Researcher: An arginine on a helical face of the target, a cytotoxin from the Terrabacteria group, meets two acidic side chains of our antibody Fv.

The target is: MIVGRTERFKRAAKKLSREDRARLDRALERFAQNPSHPSLGVKRIQATDRIWEGRASDSLRFTFERIEAGIVLRNVGAHDETLKNP

The starting antibody is: VH: EVQLVESGGALVQPGRSLRLSCAASGFTLKNYDMHWVRQAPGKGLEWVSGIYYYGGTIGYADSVKGRFTISRDNAKNSLYLQVNSLRAEDTALYYCVKDPHAPEDAKTPEELNQYWGQGTLVTVSS VL: DIVMTQFPLSLPVTPGEPASISCRSSQSLVDVLDETSLDWYLQKPGQSPQLLIYLASNRASGVPDRFSGSGSGTDFTLKISRVEAEDVGVYYCMQGYPPRTFGQGTRLEIK

A model of the two together, with the target as the first chain:
Amino acid sequence: MIVGRTERFKRAAKKLSREDRARLDRALERFAQNPSHPSLGVKRIQATDRIWEGRASDSLRFTFERIEAGIVLRNVGAHDETLKNP
Amino acid sequence: EVQLVESGGALVQPGRSLRLSCAASGFTLKNYDMHWVRQAPGKGLEWVSGIYYYGGTIGYADSVKGRFTISRDNAKNSLYLQVNSLRAEDTALYYCVKDPHAPEDAKTPEELNQYWGQGTLVTVSS
Amino acid sequence: DIVMTQFPLSLPVTPGEPASISCRSSQSLVDVLDETSLDWYLQKPGQSPQLLIYLASNRASGVPDRFSGSGSGTDFTLKISRVEAEDVGVYYCMQGYPPRTFGQGTRLEIK
């Protein structure tokens, strides 16, 4: 399922508290089991062909793209950060 | 110099409430993850609650959910724990804890280091 | 909740000798970035706890290099290469996933 992580994603994830990183991990586990899980709120980012957004918590978002081999994680952070830099 | 000073601990009967305070100096409290950790007399450590800088989330241990509320007052540079419906098993020394920033972002001593206060004692007894 | 189990619970040592404390988690502590959310603390008699090791193997600022941490997944070890009198106290492992949980503690004593 997840086949890659951008350098932006890695840097952004390292800035999260351990608790927020754990929330991200749990959201990604739910995503792998059920991409349609209601808590994730997965949706395509308007103005992009292949970039999607999911919700790790009320305040924490992640972005990804779908490629033939699977999913590439792109960014994580507050909603306005992931809107500006998907 | 970073300091954390807890207060508000007391001897109280079961079912009563207290407000624990942690006065911070030497750093801006709202810019760091902050926690309450307790230690029953002669026992080990138990994480109670955390309030997180990034994202603004709040967490509680299952043993205190619904009874305890963590909060902060940025103007007073202080952390609080409202402890309601106190039980005998809540008897403990309550520590205020400041976490460091992530290693990649930390440069100054207050960003690099974790700090603990001296604790404030809550005794719940009939 | 992730359960943290320490062994031994009591560790008498002779000064100058090595010591080793084990910690086991009920599930993997490795995250999506391949980092391990496991810390070690020392609480000296009459003092607040102090951080020794973070993320399994990194020494906190000011911690002597005789302390080292290792392990990944569910099994972790704190080693003291040469125990000194000032190392007396209770050692705790902690996992950092919410809710954070501590091991029961290992009391290190000079025999």

Numbering is sequential along each chain, and that arginine is target Arg21. What are your answers based on?

Modeller: All structures and effects on binding are computed, judged from a predicted interface rather than measured. Each variant is compared with the incumbent, the best design so far.

Researcher: Take light-chain V32N and S37D, in CDR-L1. The valine packs against target Asp25 and Leu28, its backbone hydrogen-bonding to Arg5 and Asp25; the serine grazes Arg18.

Modeller: This is expected to be a weaker binder. No reliable pose emerges, but asparagine may be too polar beside target Leu28.

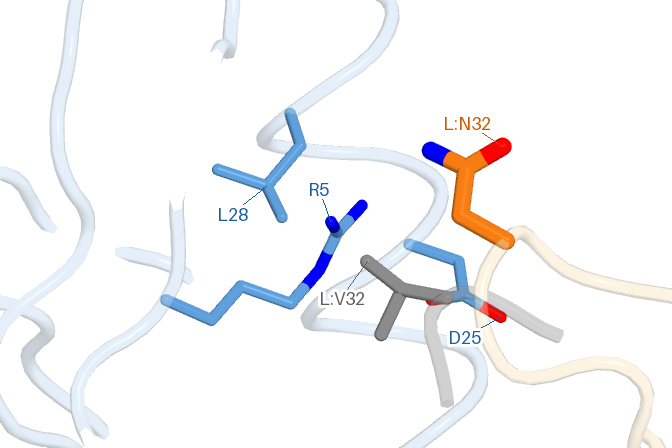
Light-chain V32N, overlaid on the earlier pose near target Arg5, Asp25 and Leu28, with the old side chain gray, the new orange and target residues blue. The close-ups each come from a single predicted structure, whose polar contacts are dashed; the discussion ignores those that don't recur across predictions.

Researcher: What about heavy-chain A102W with light-chain G96Y and Y97I? The alanine brushes target Lys14 and Lys15, the glycine brushes Arg18 and Glu19, and the tyrosine rests on Ala22 and hydrogen-bonds to Asp25.

Modeller: Expect a weaker binder. Its placement is uncertain. Two added rings could crowd the interface, and isoleucine lacks tyrosine's hydroxyl.

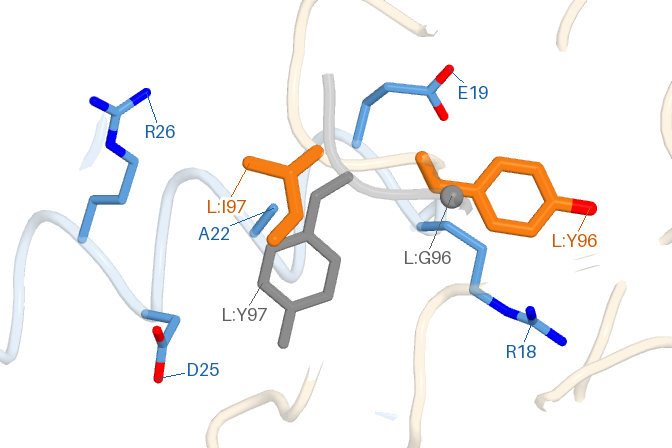
Light-chain Y97I and G96Y near target Arg18, Glu19, Ala22 and Asp25.

Researcher: And heavy-chain E104Q with light-chain D31S? These acids form salt bridges with target Lys14 and Arg21, respectively.

Modeller: The pair is expected to make a weaker binder, with no dependable pose. Neutralizing both probably reduces attraction to this basic surface.

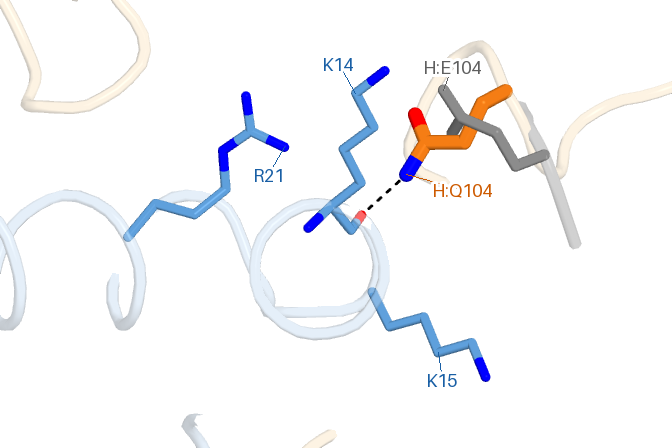
Heavy-chain E104Q near target Lys14, Lys15 and Arg21.

Researcher: Consider light-chain V32I and L33I. The valine sits on target Asp25 and Leu28, the leucine on Lys10, Ala13, Lys14 and Arg21.

Modeller: That is expected to be a stronger binder and becomes the incumbent. The old contacts remain, both isoleucines reach target Phe9, and the first also packs against Arg5. Fuller hydrophobic packing likely helps, though the credit can't be divided.

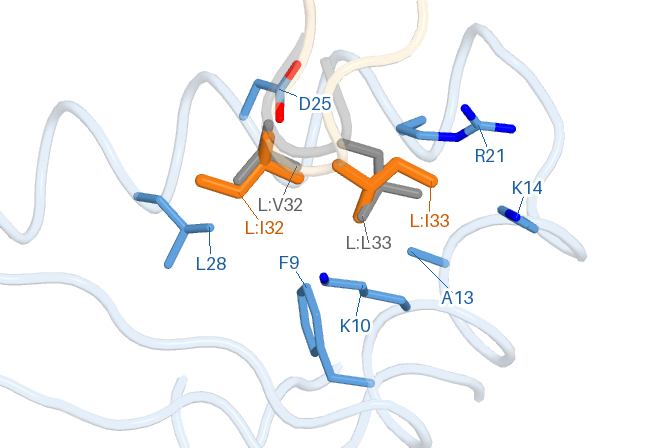
Light-chain V32I and L33I near target Phe9, Ala13, Arg21 and Leu28.

Researcher: Next come heavy-chain Y52F and light-chain I32V and I33M. The tyrosine lies against target Glu19, and both isoleucines touch Phe9.

Modeller: A much weaker binder is expected. Without a trustworthy pose, I can only suspect disturbed packing around target Phe9, or the missing hydroxyl.

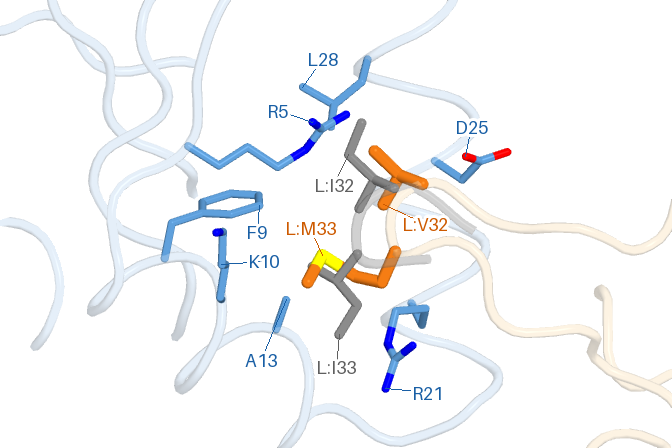
Light-chain I32V and I33M near target Phe9, Ala13 and Leu28.

Researcher: How about heavy-chain A102V with light-chain I32S and P98Y? The alanine touches target Lys15, the isoleucine Arg5, Phe9, Asp25 and Leu28, and the proline Glu19 and Ala22.

Modeller: This is expected to be a far weaker binder, and it finds no clear pose. Serine gives up hydrophobic bulk, while replacing proline might reshape CDR-L3.

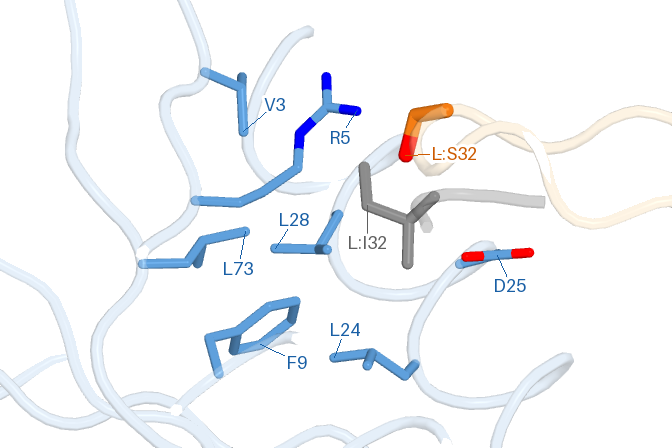
Light-chain I32S, overlaid on the earlier pose near target Arg5, Phe9 and Leu28.

Researcher: Light-chain D39L and L55M? The aspartate forms a salt bridge with target Arg18, which the leucine only skims.

Modeller: Together they are expected to give a much weaker binder. The docking is unresolved, but leaving that arginine without its counter-charge is a plausible cause.

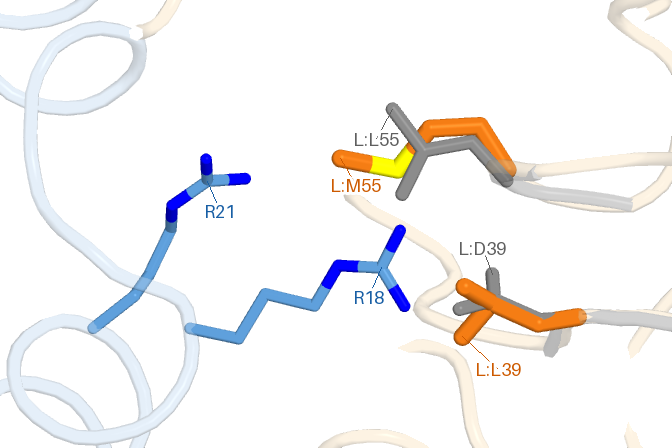
Light-chain D39L and L55M, overlaid on the earlier pose near target Arg18 and Arg21.

Researcher: What does light-chain I33W do alone? The isoleucine nestles among target Phe9, Lys10, Ala13, Lys14 and Arg21.

Modeller: It is expected to be a weaker binder. No convincing pose appears; the indole may be too large to lie against this helix.

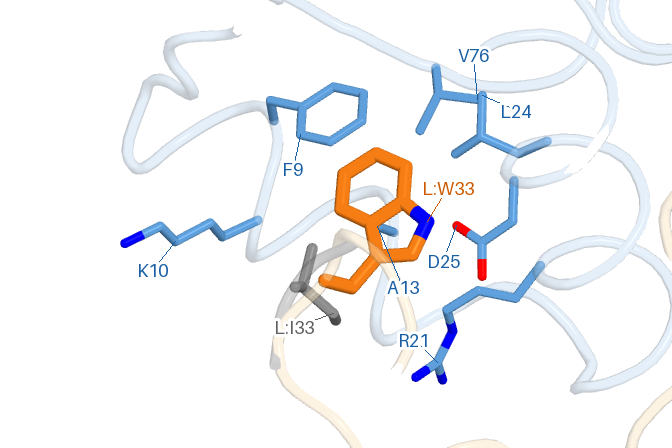
Light-chain I33W, overlaid on the earlier pose near target Phe9, Ala13 and Arg21.

Researcher: Now light-chain D31H and Y97R. The aspartate pairs with target Arg21, and the tyrosine covers Ala22.

Modeller: Expect a far weaker binder, again without a settled pose. Removing an acid and adding a base probably suits this arginine-rich helix poorly.

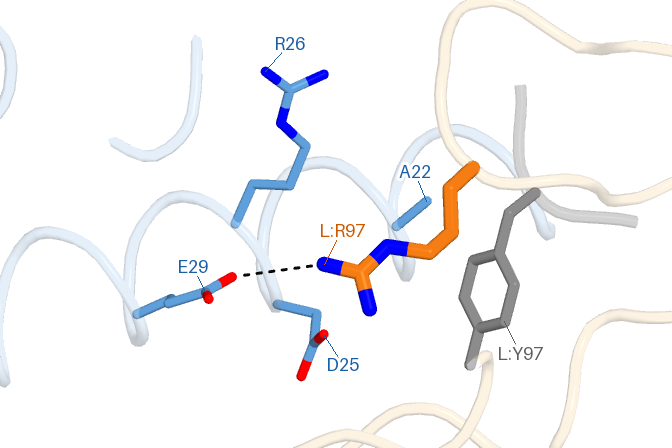
Light-chain Y97R near target Ala22, Asp25, Arg26 and Glu29.

Researcher: And light-chain S37N, where the serine has only glancing contact with target Arg18?

Modeller: That is expected to be a stronger binder and takes over as incumbent. The longer asparagine hydrogen-bonds to target Arg18, likely steadying the interface. Hydrogen bonds also appear from heavy-chain Tyr52 to target Glu19 and from light-chain Tyr97 to target Asp25.

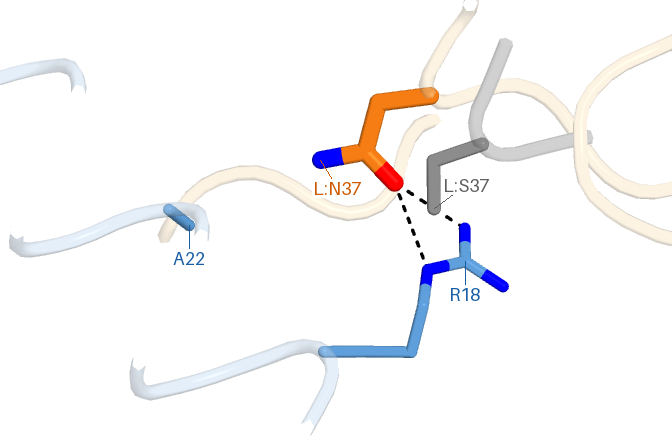
Light-chain S37N near target Arg18 and Ala22.

Researcher: Take heavy-chain T57S with light-chain I33L and N37S. The threonine grazes target Arg23, the isoleucine packs on the Phe9 helix, and the asparagine bonds to Arg18.

Modeller: A much weaker binder is expected. The heavy-chain serine makes only faint contact, the leucine misses target Phe9, and the Arg18 hydrogen bond disappears. Those two losses are the likeliest reasons.

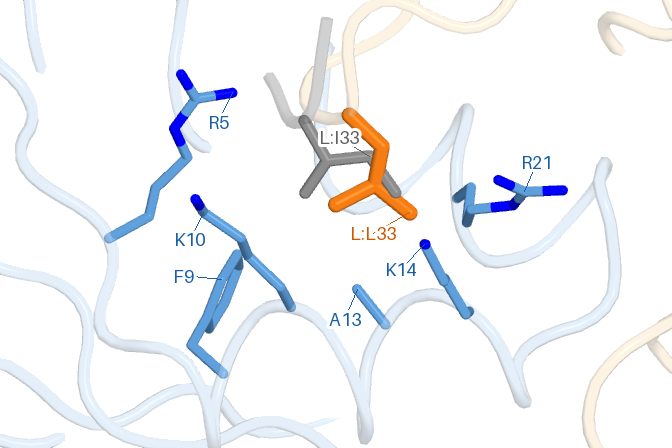
Light-chain I33L near target Phe9, Lys10, Ala13 and Lys14.

Researcher: What about heavy-chain Y52D and G55L with light-chain P98N? The tyrosine hydrogen-bonds to target Glu19, the glycine skims Ser59, and the proline skims Glu19 and Ala22.

Modeller: This is expected to be a stronger binder, so all three carry forward. The pose shifts. The leucine packs against target Ser59, Leu60 and Ala78, and heavy-chain Tyr54 gains target Lys15, Leu16 and Gly77. The aspartate touches target Ser17 but sits near like-charged Asp20; the asparagine makes little contact. The new packing may outweigh that repulsion, though no change is isolated.

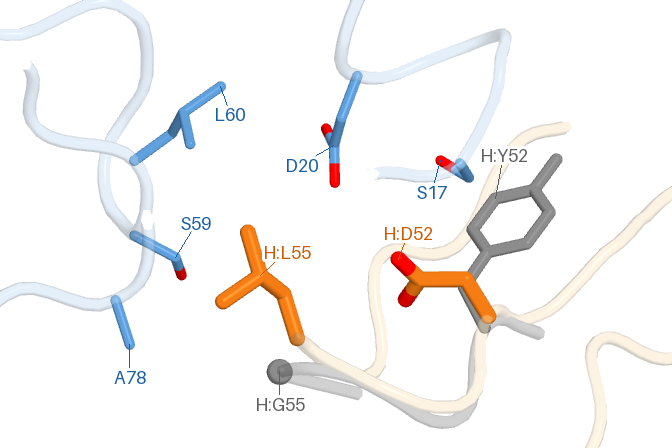
Heavy-chain Y52D and G55L near target Ser17, Asp20, Ser59, Leu60 and Ala78, with the old binder overlaid on the new pose.

Researcher: Heavy-chain T57S with light-chain I32K? The threonine now packs against and hydrogen-bonds to target Asp20; the isoleucine contacts Arg5, Phe9, Leu28 and Leu73.

Modeller: The variant is expected to be a far weaker binder. Serine keeps the hydrogen bond without the packing. Lysine forms salt bridges with target Asp25 and Glu29 but leaves Phe9 and Leu73, and light-chain Asp31 loses target Arg21. The new charge pairs apparently don't compensate.

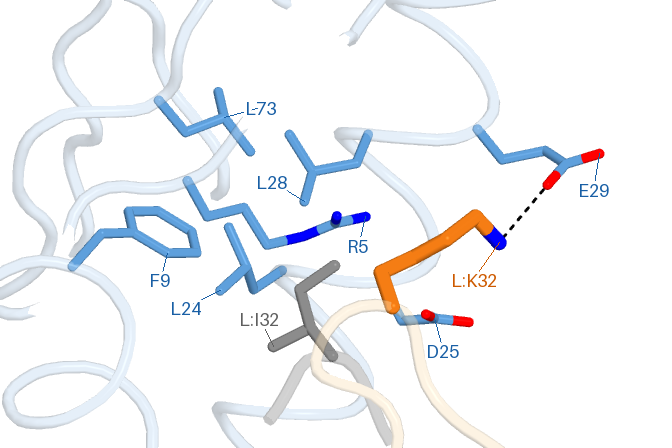
Light-chain I32K near target Phe9, Asp25, Glu29 and Leu73.

Researcher: And heavy-chain Y54G? That tyrosine packs against target Lys15, Leu16, Gly77 and Glu81, hydrogen-bonding to Glu81 and the Ala78 backbone.

Modeller: This single change is expected to give a much weaker binder. No reliable pose remains, suggesting that the ring and its hydroxyl anchor CDR-H2.

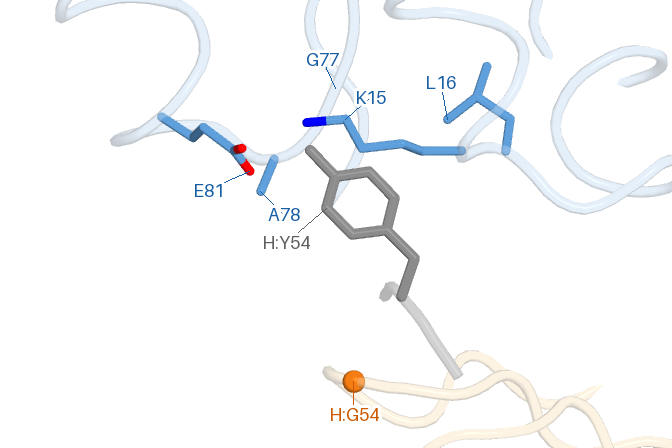
Heavy-chain Y54G, overlaid on the earlier pose near target Lys15, Leu16, Ala78 and Glu81.

Researcher: Consider heavy-chain T57Y and H101F with light-chain I33W. The threonine bonds to target Asp20, the histidine to the Lys14 backbone, and the isoleucine touches Lys10, Lys14 and Arg21.

Modeller: Expect a far weaker binder, with uncertain placement. Tryptophan is already unfavorable alone in an earlier design, and phenylalanine cannot make histidine's side-chain hydrogen bond.

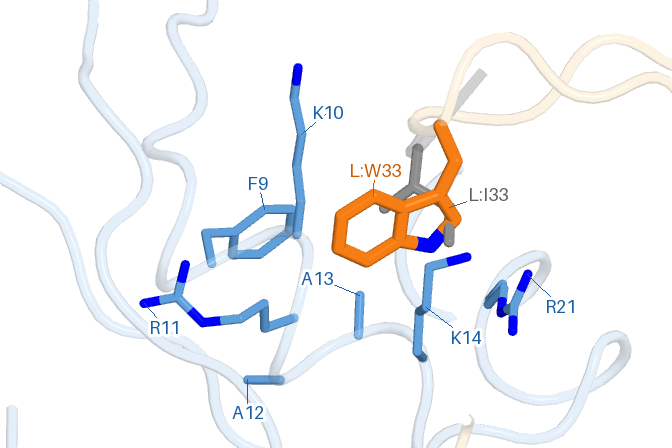
Light-chain I33W, overlaid on the earlier pose near target Lys10, Lys14 and Arg21.

Researcher: How do heavy-chain D52S, Y54R and T57S fare? The aspartate touches target Ser17, the tyrosine spans Lys15 to Glu81, and the threonine holds Asp20.

Modeller: They are expected to make a weaker binder. Heavy-chain Ser52 hydrogen-bonds to target Asp20, and heavy-chain Ser57 to the target's own Ser57, but the arginine finds no lasting partner. Losing the tyrosine probably outweighs relieving the repulsion.

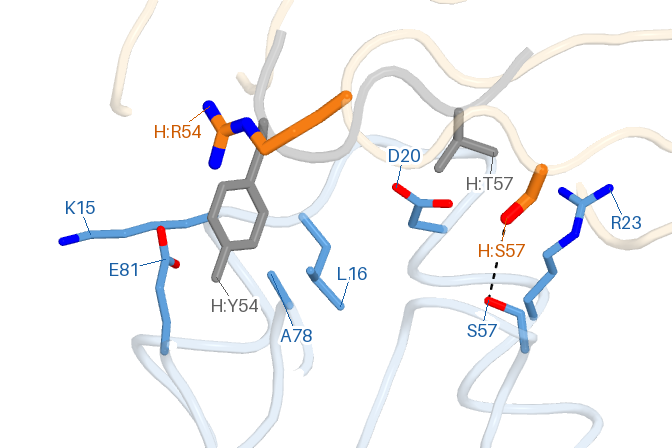
Heavy-chain Y54R and T57S near target Lys15, Asp20, Arg23, Ser57 and Glu81.

Researcher: Light-chain D34T, G96L and N98S? The aspartate forms a salt bridge with target Arg5, the glycine brushes Arg18, and the asparagine brushes Ala22 and Arg26.

Modeller: A weaker binder is expected. The leucine packs against target Arg18 and the serine grazes it, but the threonine holds nothing steadily. Light-chain Ile32 also stops packing against target Arg5, so a looser grip there may be responsible.

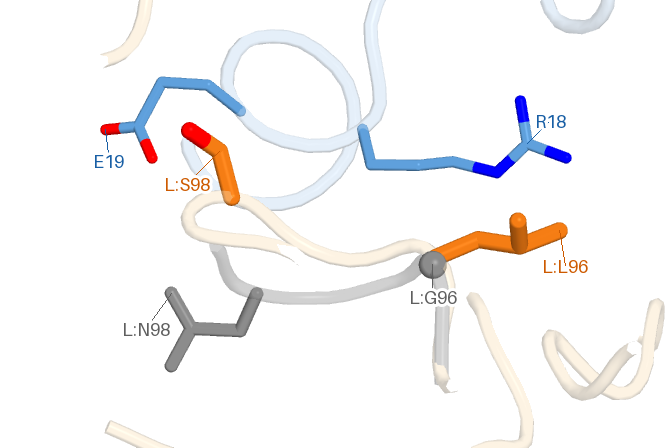
Light-chain N98S and G96L near target Arg18 and Glu19, with the old binder overlaid on the new pose.

Researcher: And light-chain I32F, replacing the isoleucine against target Arg5, Phe9, Leu28 and Leu73?

Modeller: It is expected to be a weaker binder. The ring keeps target Phe9 but trades Leu28 and Leu73 for Ala13, Arg21, Leu24 and Asp25, and light-chain Tyr97 loses its hydrogen bond. Shape seems to matter beyond hydrophobicity.

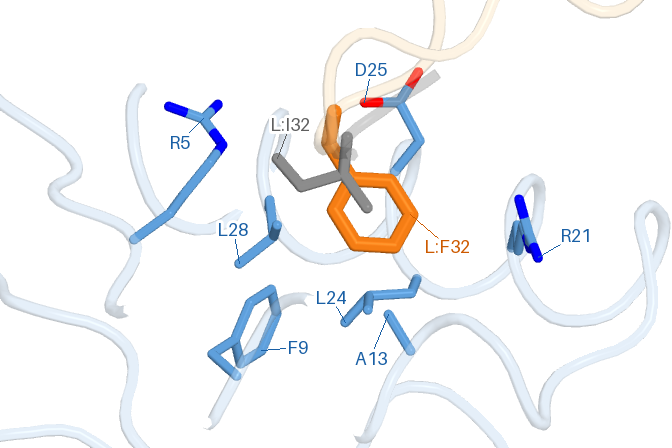
Light-chain I32F near target Phe9, Arg21, Leu24 and Leu28.

Researcher: Which design comes out best?

Modeller: The one carrying heavy-chain Y52D and G55L with light-chain V32I, L33I, S37N and P98N. It is expected to be a much stronger binder than the start, with moderate confidence in its interface.

Its sequence is: VH: EVQLVESGGALVQPGRSLRLSCAASGFTLKNYDMHWVRQAPGKGLEWVSGIDYYLGTIGYADSVKGRFTISRDNAKNSLYLQVNSLRAEDTALYYCVKDPHAPEDAKTPEELNQYWGQGTLVTVSS VL: DIVMTQFPLSLPVTPGEPASISCRSSQSLVDIIDETNLDWYLQKPGQSPQLLIYLASNRASGVPDRFSGSGSGTDFTLKISRVEAEDVGVYYCMQGYNPRTFGQGTRLEIK

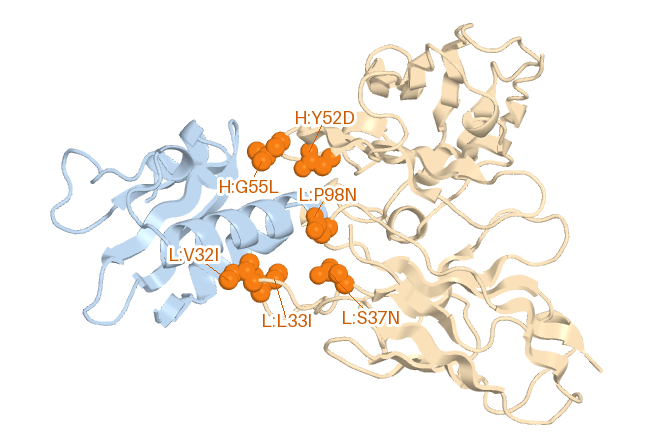
The final complex, target pale blue and binder pale orange, with side chains that differ from the start as orange spheres.

Researcher: What does this target want?

Modeller: The predictions favor two packed regions with polar partners for the arginines. Light-chain Ile32 fits against target Phe9, Leu28 and Leu73, with light-chain Ile33 along the Lys10 to Lys14 stretch. Heavy-chain Tyr54 bridges target Lys15 and Glu81, while heavy-chain Leu55 covers target Leu60 and Ala78.

On the light chain, they favor acids at 31 and 35 for target Arg21, at 34 for Arg5 and at 39 for Arg18, which also takes a hydrogen bond from light-chain Asn37. Light-chain Tyr97 and heavy-chain Thr57 and His101 supply further hydrogen bonds, though much of this evidence comes from combined changes.

They disfavor aromatic bulk at light-chain 32 or 33, polar side chains at light-chain 32, stripping away acids that face the arginines, and removing heavy-chain Tyr54.